The starting design is an antibody Fv modelled against the C-terminal part of a transcriptional regulatory protein from Actinomycetota. All structures and outcomes described here are computed predictions, plausible but untested by experiment.

Target: MQHVGPLAIDRRTRQVHLAGDAVALTPKEFDLLAYLPTDAGAVYSRQQILDEVWDPHFFGPTKTLDAHIAALRRKLGDTAWIATVRGVGFRLVDPTAETPTSPAADRPGAVPR

Starting design: VH: QVQLQESGPGLVKPSETLSLTCTVSGFSIKNKSVHWVRQAPGKGLEWLGVIGGEGWTSYNTPFTSRLTISVDTSKNQFSLKLSSVTAADTAVYYCAREDKTALAHWGQGTLVTVSS VL: EIVLTQSPDFQSVTPKEKVTITCRASQSVYKYLHWYQQKPDQSPKLLIKHASTLESGIPSRFSGSGSGTDFTLTINSLEAEDAATYYCQQGSSTPFTFGQGTKLEIK

The two are predicted to dock like this:
């Protein structure tokens, strides 16, 4: 179970909760959301995300990534959860944190296993 | 209290550009998505597109070549531009704020008539 | 594009009866199915979000159920003020889509 502030990601059960509320995701949306906080606060390039989430040999158009990022932003209820770093890629951040350097460690209300 | 209000000219000539503004209050537009939806007289609801707080947009397929949705955060305003309009674009136009994929708050709507 | 098909298109109903409107999606929309009421010359009003959650301020006679592809809006004990057109909407993926609408009239 990984926490990014109020966001809880359980890779074993493939369940996501935000402030205790379940967030329903497609299989690919889950894979994408679960990849972004692999290293907390890191920026991942479009190519890194495509290689790791879709296929190392890449079979999908880059528009597919943009559509999935947009869907995650909507389902999380705040577009700031996934920041675009222009010319670099995407980062998962806790938009509710005052200083989002270690959001998982600072958040109460972790969802139990 | 969340409020949205559409404004713009009620009459647009064919082939010209329809331009509308949605003025919002009661929420931070940085973190919320606003949608545009229209309804031709006597018809159902038609989704036009969305803009997210970071300027992300997605447009309904028939409109991808004619539609631009934008945001001006300093003015708390969202804008819609639809180019090359015809009589088929006559409709009531709504802006609406999303809450986790649902359109929870709607403006009053503004009728735009396309007529020569 | 995800097509939403409502049934029926039109229904004339006696007050205090139970009304059921269905919405069928062409592919799974998970729980991202929402219901709206629209009266003449008014904006749509959100009734039910995420298949079954009643929006604040909406009377408890409205309820929603379903997940995936098959969804139902229920009005228990219809009131005269419920005469309106009802729409379902999916938000699972863009483009967002609406059902064609169900018009309820009071006998």
């Amino acid at each position: 179970m990984q926490h990014v502030g109020p966001l809880a990601i359980d890779r074993r059960t493939r369940q996501v909760h935000l402030a205790g509320d379940a967030v329903a995701l497609t299989p690919k949306e889950f894979d994408l959301l679960a990849y972004l906080p692999t290293d907390a606060g890191a920026v991942y390039s479009r190519q890194q995300i495509l290689d790791e989430v879709w296929d190392p040999h890449f079979f999908g158009p880059t528009k597919t990534l943009d559509a999935h990022i947009a869907a995650l932003r909507r389902k999380l209820g705040d577009t700031a959860w996934i920041a675009t770093v222009r010319g670099v890629g995407f980062r998962l951040v806790d938009p509710t944190a005052e200083t989002p350097t270690s959001p998982a460690a600072d958040r109460p209300g972790a969802v139990p296993r | 209290q969340v409020q949205l209000q559409e404004s713009g000219p009620g009459l647009v000539k064919p082939s010209e550009t329809l331009s509308l503004t949605c003025t919002v209050s009661g929420f931070s537009i940085k973190n919320k998505s606003v949608h545009w939806v229209r309804q031709a007289p006597g018809k159902g609801l038609e989704w036009l597109g969305v803009i997210g707080g970071e300027g992300w947009t997605s447009y309904n397929t028939p409109f991808t070549s004619r539609l631009t949705i934008s945001v001006d955060t300093s003015k708390n305003q969202f804008s819609l531009k639809l180019s090359s309009v015809t009589a088929a674009d006559t409709a009531v136009y709504y802006c609406a704020r999303e809450d986790k994929t649902a359109l929870a708050h709607w403006g009053q709507g503004t009728l735009v008539t396309v007529s020569s | 594009e995800i097509v939403l098909t409502q049934s029926p298109d039109f229904q004339s109903v006696t007050p205090k009866e139970k009304v059921t409107i269905t919405c069928r999606a062409s592919q799974s929309v998970y729980k991202y199915l929402h219901w709206y009421q629209q009266k003449p010359d008014q904006s749509p009003k959100l009734l039910i979000k995420h298949a079954s959650t009643l929006e604040s301020g909406i009377p408890s006679r409205f309820s929603g159920s379903g997940s995936g592809t098959d969804f139902t809006l229920t009005i228990n004990s219809l009131e005269a003020e419920d005469a309106a057109t009802y729409y379902c909407q999916q938000g699972s993926s863009t483009p967002f889509t609406f059902g064609q609408g169900t018009k309820l009239e009071i006998k």

Residues are numbered sequentially along each chain, not by an antibody scheme. The heavy chain sits against a target helix and its far end. Heavy W56 rests on target D66 and A70, heavy E54 forms a salt bridge with target R73, and heavy N31, K32 and K100 meet the stretch from target G77 to T79. Heavy E98 and light F96 both touch target R74. Light Y30, K31 and Y32 follow the target loop from A22 to T26, while light Y32 and S92 also engage target K75.

Each variant is compared with the parent sequence, meaning the best design up to that point.

## Variant 1: heavy W56->M

The binder with heavy W56->M should bind the target far less avidly than the parent sequence. In CDR-H2, the tryptophan lays its broad ring against target D66 and A70. With methionine, the model finds no reliable placement for the binder. A narrow, flexible side chain probably covers this helical surface less well, and tryptophan stays.

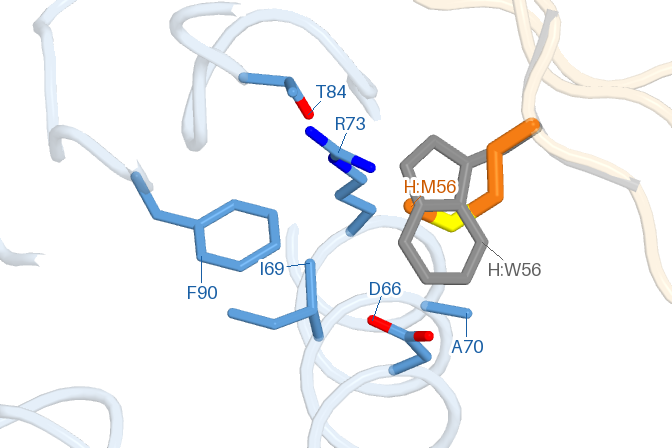
Heavy W56->M is overlaid on the parent pose near target D66, I69, A70, R73, T84 and F90, with the old side chain gray, the new one orange and target residues blue. Throughout, dashed lines are the polar contacts of just the one model drawn; the text counts only contacts that most of the models share.

## Variant 2: heavy I29->L and light T94->M

Together, heavy I29->L and light T94->M are a large predicted loss for binding. Heavy I29 in CDR-H1 has no consistent contact with the target, and light T94 in CDR-L3 only grazes target R74. The variant yields no trustworthy complex. Altered loop packing or crowding could be responsible, but the contacts do not say which change matters. Neither is kept.

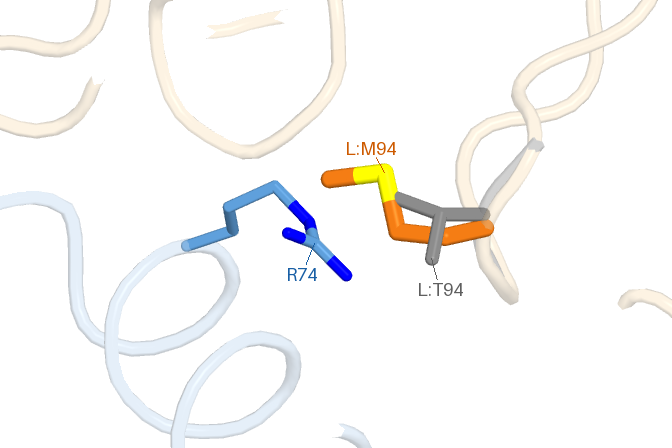
Light T94->M is overlaid on the parent pose beside target R74.

## Variant 3: light Y30->G

With light Y30->G, predicted affinity for the target worsens sharply. The tyrosine in CDR-L1 leans on target T26, whereas the glycine variant has no well-defined binding mode. Glycine removes the side chain and frees the backbone, which may unsettle a loop whose next residues also touch the target. The parent sequence stands.

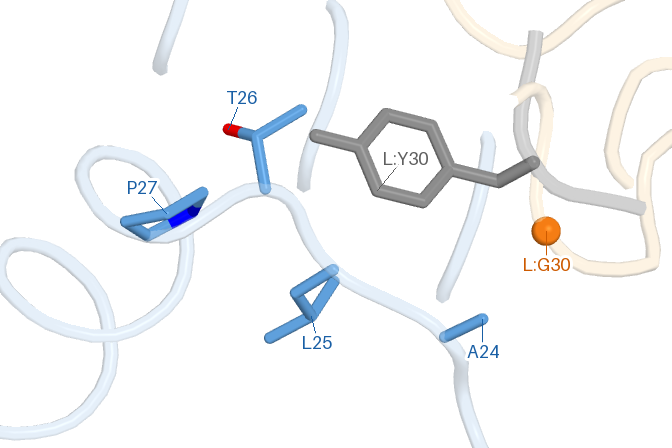
Light Y30->G is shown with target A24, L25, T26 and P27.

## Variant 4: light Y32->Q

Modelled binding under light Y32->Q is severely impaired. This CDR-L1 tyrosine hydrogen-bonds to the backbone of target A24 and lies against both A24 and K75, linking the target's loop and helix. Glutamine can form hydrogen bonds too, but probably lacks the nonpolar bulk to fill that space. The variant cannot be placed with confidence and is set aside.

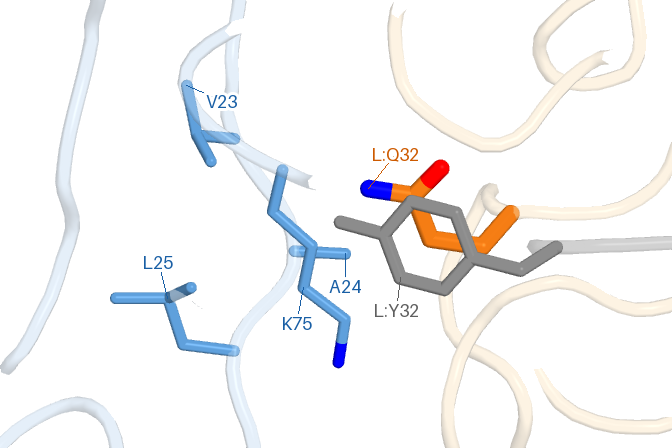
Light Y32->Q is shown with target V23, A24, L25 and K75.

## Variant 5: heavy N31->E and light F96->P

With heavy N31->E and light F96->P, the binder is expected to hold the target less firmly. Heavy N31 in CDR-H1 touches target D78 and bonds backbone to backbone with target T79, while light F96 in CDR-L3 rests on target R74. No dependable arrangement emerges for the variant. Glutamate may repel target D78, and proline gives up an aromatic face while constraining its loop. The effects cannot be separated, and both changes are dropped.

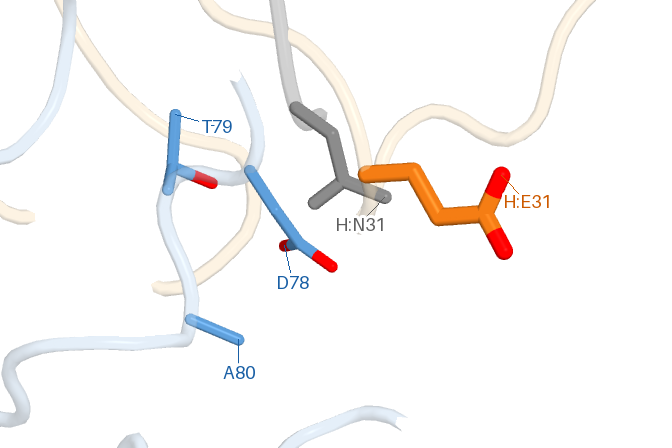
Heavy N31->E is shown with target D78, T79 and A80.

## Variant 6: heavy G52->Q and light S93->T

Adding heavy G52->Q and light S93->T should make binding tighter. The glycine in CDR-H2 makes no lasting contact, but glutamine reaches the helix, hydrogen-bonds to the backbone of target A70 and fits against target A70, R73 and T79. Nearby, heavy W56 loses its contact with target D66.

Light position 93 has no stable contact with the target before or after. Glutamine is therefore the likelier source of the gain, although it is not tested alone. Both changes enter the parent sequence.

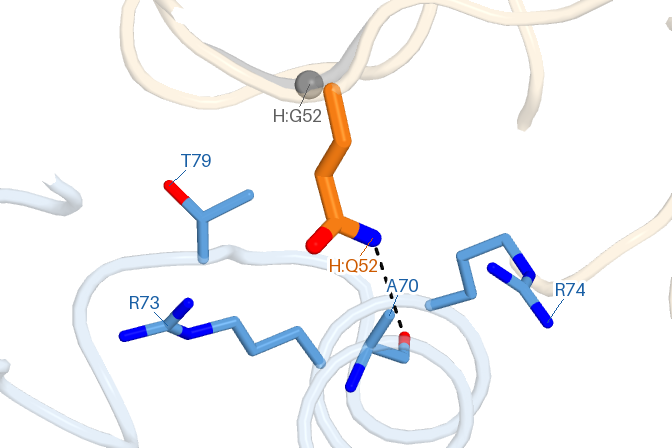
Heavy G52->Q is shown with target A70, R73, R74 and T79.

## Variant 7: heavy N31->T

The binder with heavy N31->T should bind more avidly than the parent sequence. Threonine keeps the backbone hydrogen bond to target T79, though here it loses the packing against target D78. Elsewhere, heavy W56 gains contact with target A67, and light Y30 meets target A24 as light K31 leaves it. The branched side chain may steady CDR-H1 and adjust how the Fv sits, since the local contacts alone do not explain the gain. The change is carried forward.

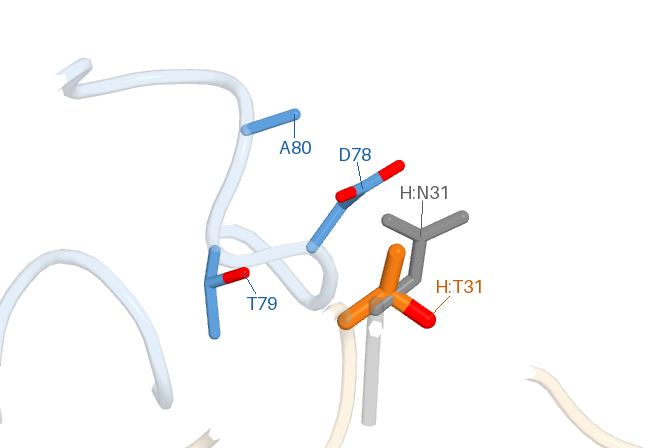
Heavy N31->T is shown with target D78, T79 and A80.

## Variant 8: light T94->H

Light T94->H is a large predicted loss for binding. Threonine only brushes target R74, yet with histidine the model cannot settle on a complex. The earlier variant carrying methionine here also fares badly, which suggests that this part of CDR-L3 has little room or depends on threonine for its shape. Threonine stays.

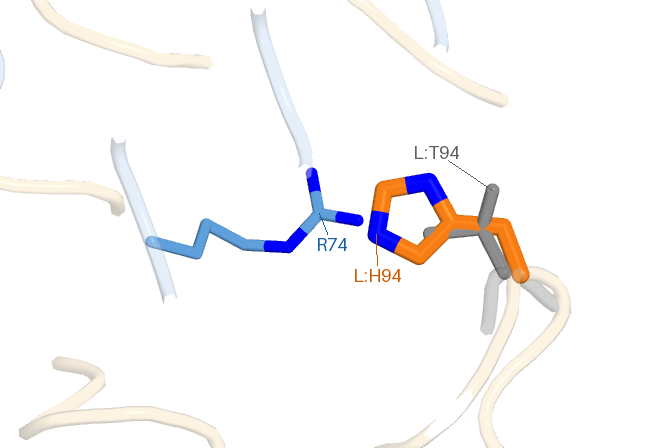
Light T94->H is overlaid on the parent pose beside target R74.

## Variant 9: light Y30->W

With light Y30->W, computed affinity worsens greatly. Tryptophan lies against target A24 and T26 just as tyrosine does, while the backbone of light S92 loses its hydrogen bond to target K75. The larger ring may disturb the seating of the light chain, but these modest differences in contact do not account for so large a loss. The change is not kept.

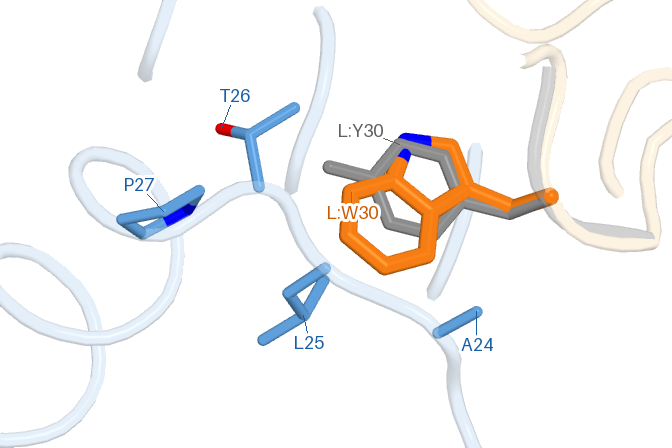
Light Y30->W is shown with target A24, L25, T26 and P27.

## Variant 10: heavy Q52->H and light K31->F

Predicted binding under heavy Q52->H and light K31->F is severely impaired. In the parent sequence, both residues hydrogen-bond to the target backbone, the glutamine at A70 and the lysine at A22. The variant has no reliable bound structure. Histidine may not match glutamine's reach, and a phenylalanine side chain cannot donate a hydrogen bond. Either could be responsible, and neither is retained.

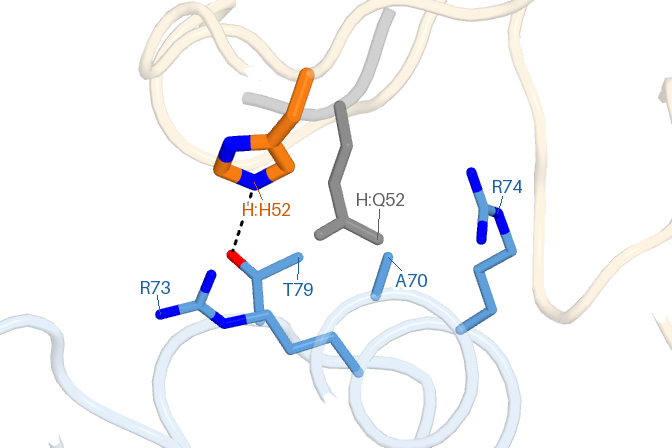
Heavy Q52->H is shown with target A70, R73, R74 and T79.

## Variant 11: heavy K100->G and light S92->N

With heavy K100->G and light S92->N, the binder is expected to hold the target about as firmly as before. The lysine in CDR-H3 lies along target L76 and G77, whereas glycine merely skims target R74. In CDR-L3, asparagine keeps the backbone hydrogen bond to target K75 and also bonds to it through its side chain. Lost packing and added polar contact may offset each other. The parent sequence is unchanged.

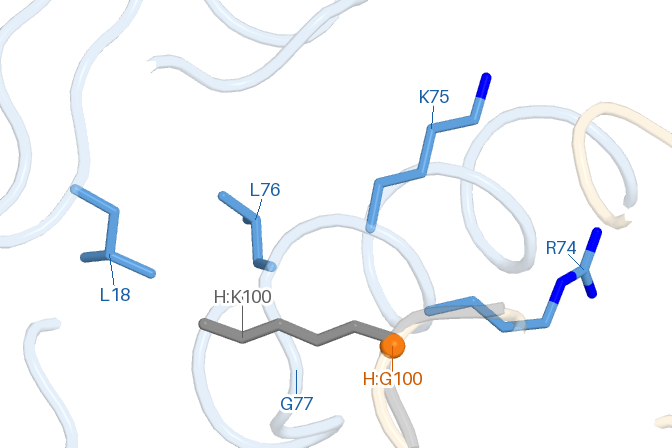
Heavy K100->G is shown with target L18, R74, K75, L76 and G77.

## Variant 12: heavy Q52->S and light Y30->W

Introducing heavy Q52->S and light Y30->W should make binding much weaker. The variant gives no convincing complex. Serine is probably too short to reproduce glutamine's contacts with target A70, R73 and T79. However, tryptophan beside target A24 and T26 is already very costly alone, so the effect of serine remains unknown. Both changes are discarded.

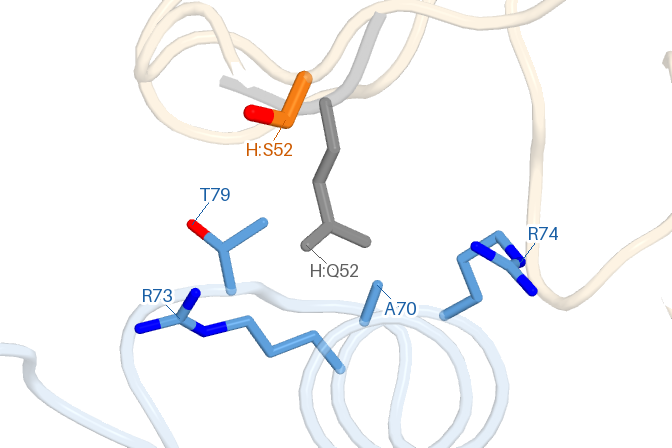
Heavy Q52->S is overlaid on the parent pose near target A70, R73, R74 and T79.

## Variant 13: light Y30->D

The binder with light Y30->D should bind about as avidly as the parent sequence. Aspartate keeps contact with target A24 but not T26, and light K31 returns to target A24, perhaps compensating. An aromatic ring thus appears dispensable here. The backbone bond from light S92 to target K75 disappears, as it does with tryptophan, so its loss alone is unlikely to explain that earlier result. With no clear gain, tyrosine stays.

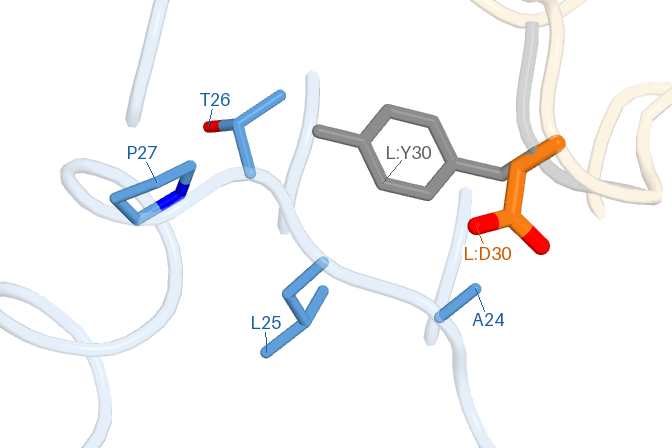
Light Y30->D is shown with target A24, L25, T26 and P27.

## Variant 14: light S92->N

Light S92->N on its own is a predicted gain for binding. Serine engages target K75 through its backbone, whereas asparagine now uses its side chain, whose amide oxygen is a natural acceptor for a lysine. Light K31 also regains contact with target A24. The change joins the parent sequence. Because it is neutral when paired with heavy K100->G, removing that lysine probably carries a cost.

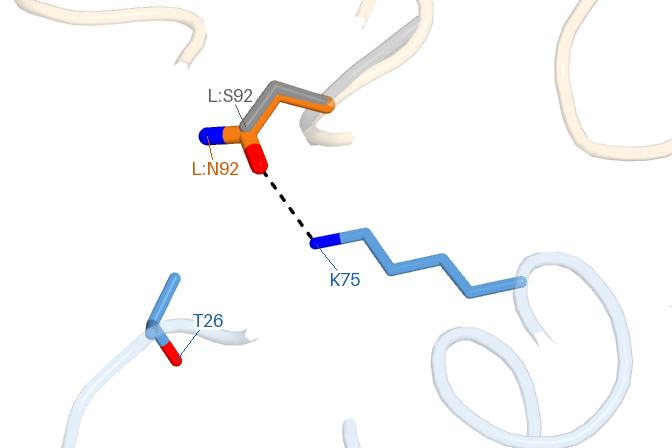
Light S92->N is shown with target T26 and K75.

## Variant 15: light Y30->H and light Y32->L

With light Y30->H and light Y32->L, predicted affinity worsens. Histidine touches target A24 but no longer T26. Leucine preserves the packing against target A24 and K75, but has no hydroxyl to bond with the A24 backbone. Light K31 also lets go of target A22 and A24, while heavy S33 picks up contact with target R74. The light chain's grip on the target loop appears to loosen, though neither change can be singled out. Both tyrosines stay.

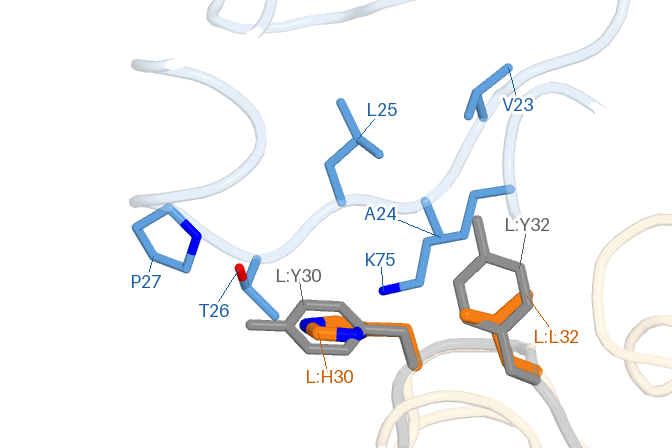
Light Y30->H and Y32->L are shown with target V23, A24, L25, T26, P27 and K75.

## The resulting design

The best design is variant 14, which carries heavy N31->T and G52->Q with light S92->N and S93->T. It is predicted to bind far better than the starting design. In its confidently modelled interface, heavy T31 does touch target D78, and the backbone of heavy K30 also hydrogen-bonds to target T79.

Final design: VH: QVQLQESGPGLVKPSETLSLTCTVSGFSIKTKSVHWVRQAPGKGLEWLGVIQGEGWTSYNTPFTSRLTISVDTSKNQFSLKLSSVTAADTAVYYCAREDKTALAHWGQGTLVTVSS VL: EIVLTQSPDFQSVTPKEKVTITCRASQSVYKYLHWYQQKPDQSPKLLIKHASTLESGIPSRFSGSGSGTDFTLTINSLEAEDAATYYCQQGNTTPFTFGQGTKLEIK

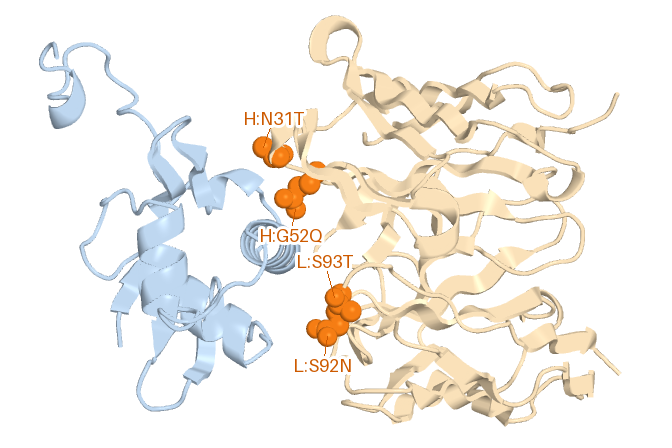
The whole final complex is shown with the target pale blue, the binder pale orange and the side chains that differ from the start as orange spheres.

## What this target wants from a binder

Along the target helix, the predictions favor broad packing combined with hydrogen bonds to exposed backbone. Tryptophan at heavy 56 covers target A67 and A70, and glutamine at heavy 52 reaches the backbone of target A70. Threonine is preferred to asparagine at heavy 31, beside target D78 and T79, and the long lysine at heavy 100 seems worth keeping against target L76 and G77. Heavy E98 and light F96 flank target R74, though neither is tested alone.

On the light chain, the predictions favor tyrosine at 32, which both packs against and hydrogen-bonds to the target loop, and asparagine at 92 as a partner for target K75. Light 31 keeps a lysine that bonds to the backbone of target A22. Light 30 accepts tyrosine or aspartate, and light 94 does best with its small threonine.

The models argue against glycine or tryptophan at light 30, glutamine at light 32, larger residues at light 94 and methionine at heavy 56. Replacing heavy Q52, light K31 or light F96, or placing an acid at heavy 31, also looks unfavorable, although that evidence comes only from paired changes.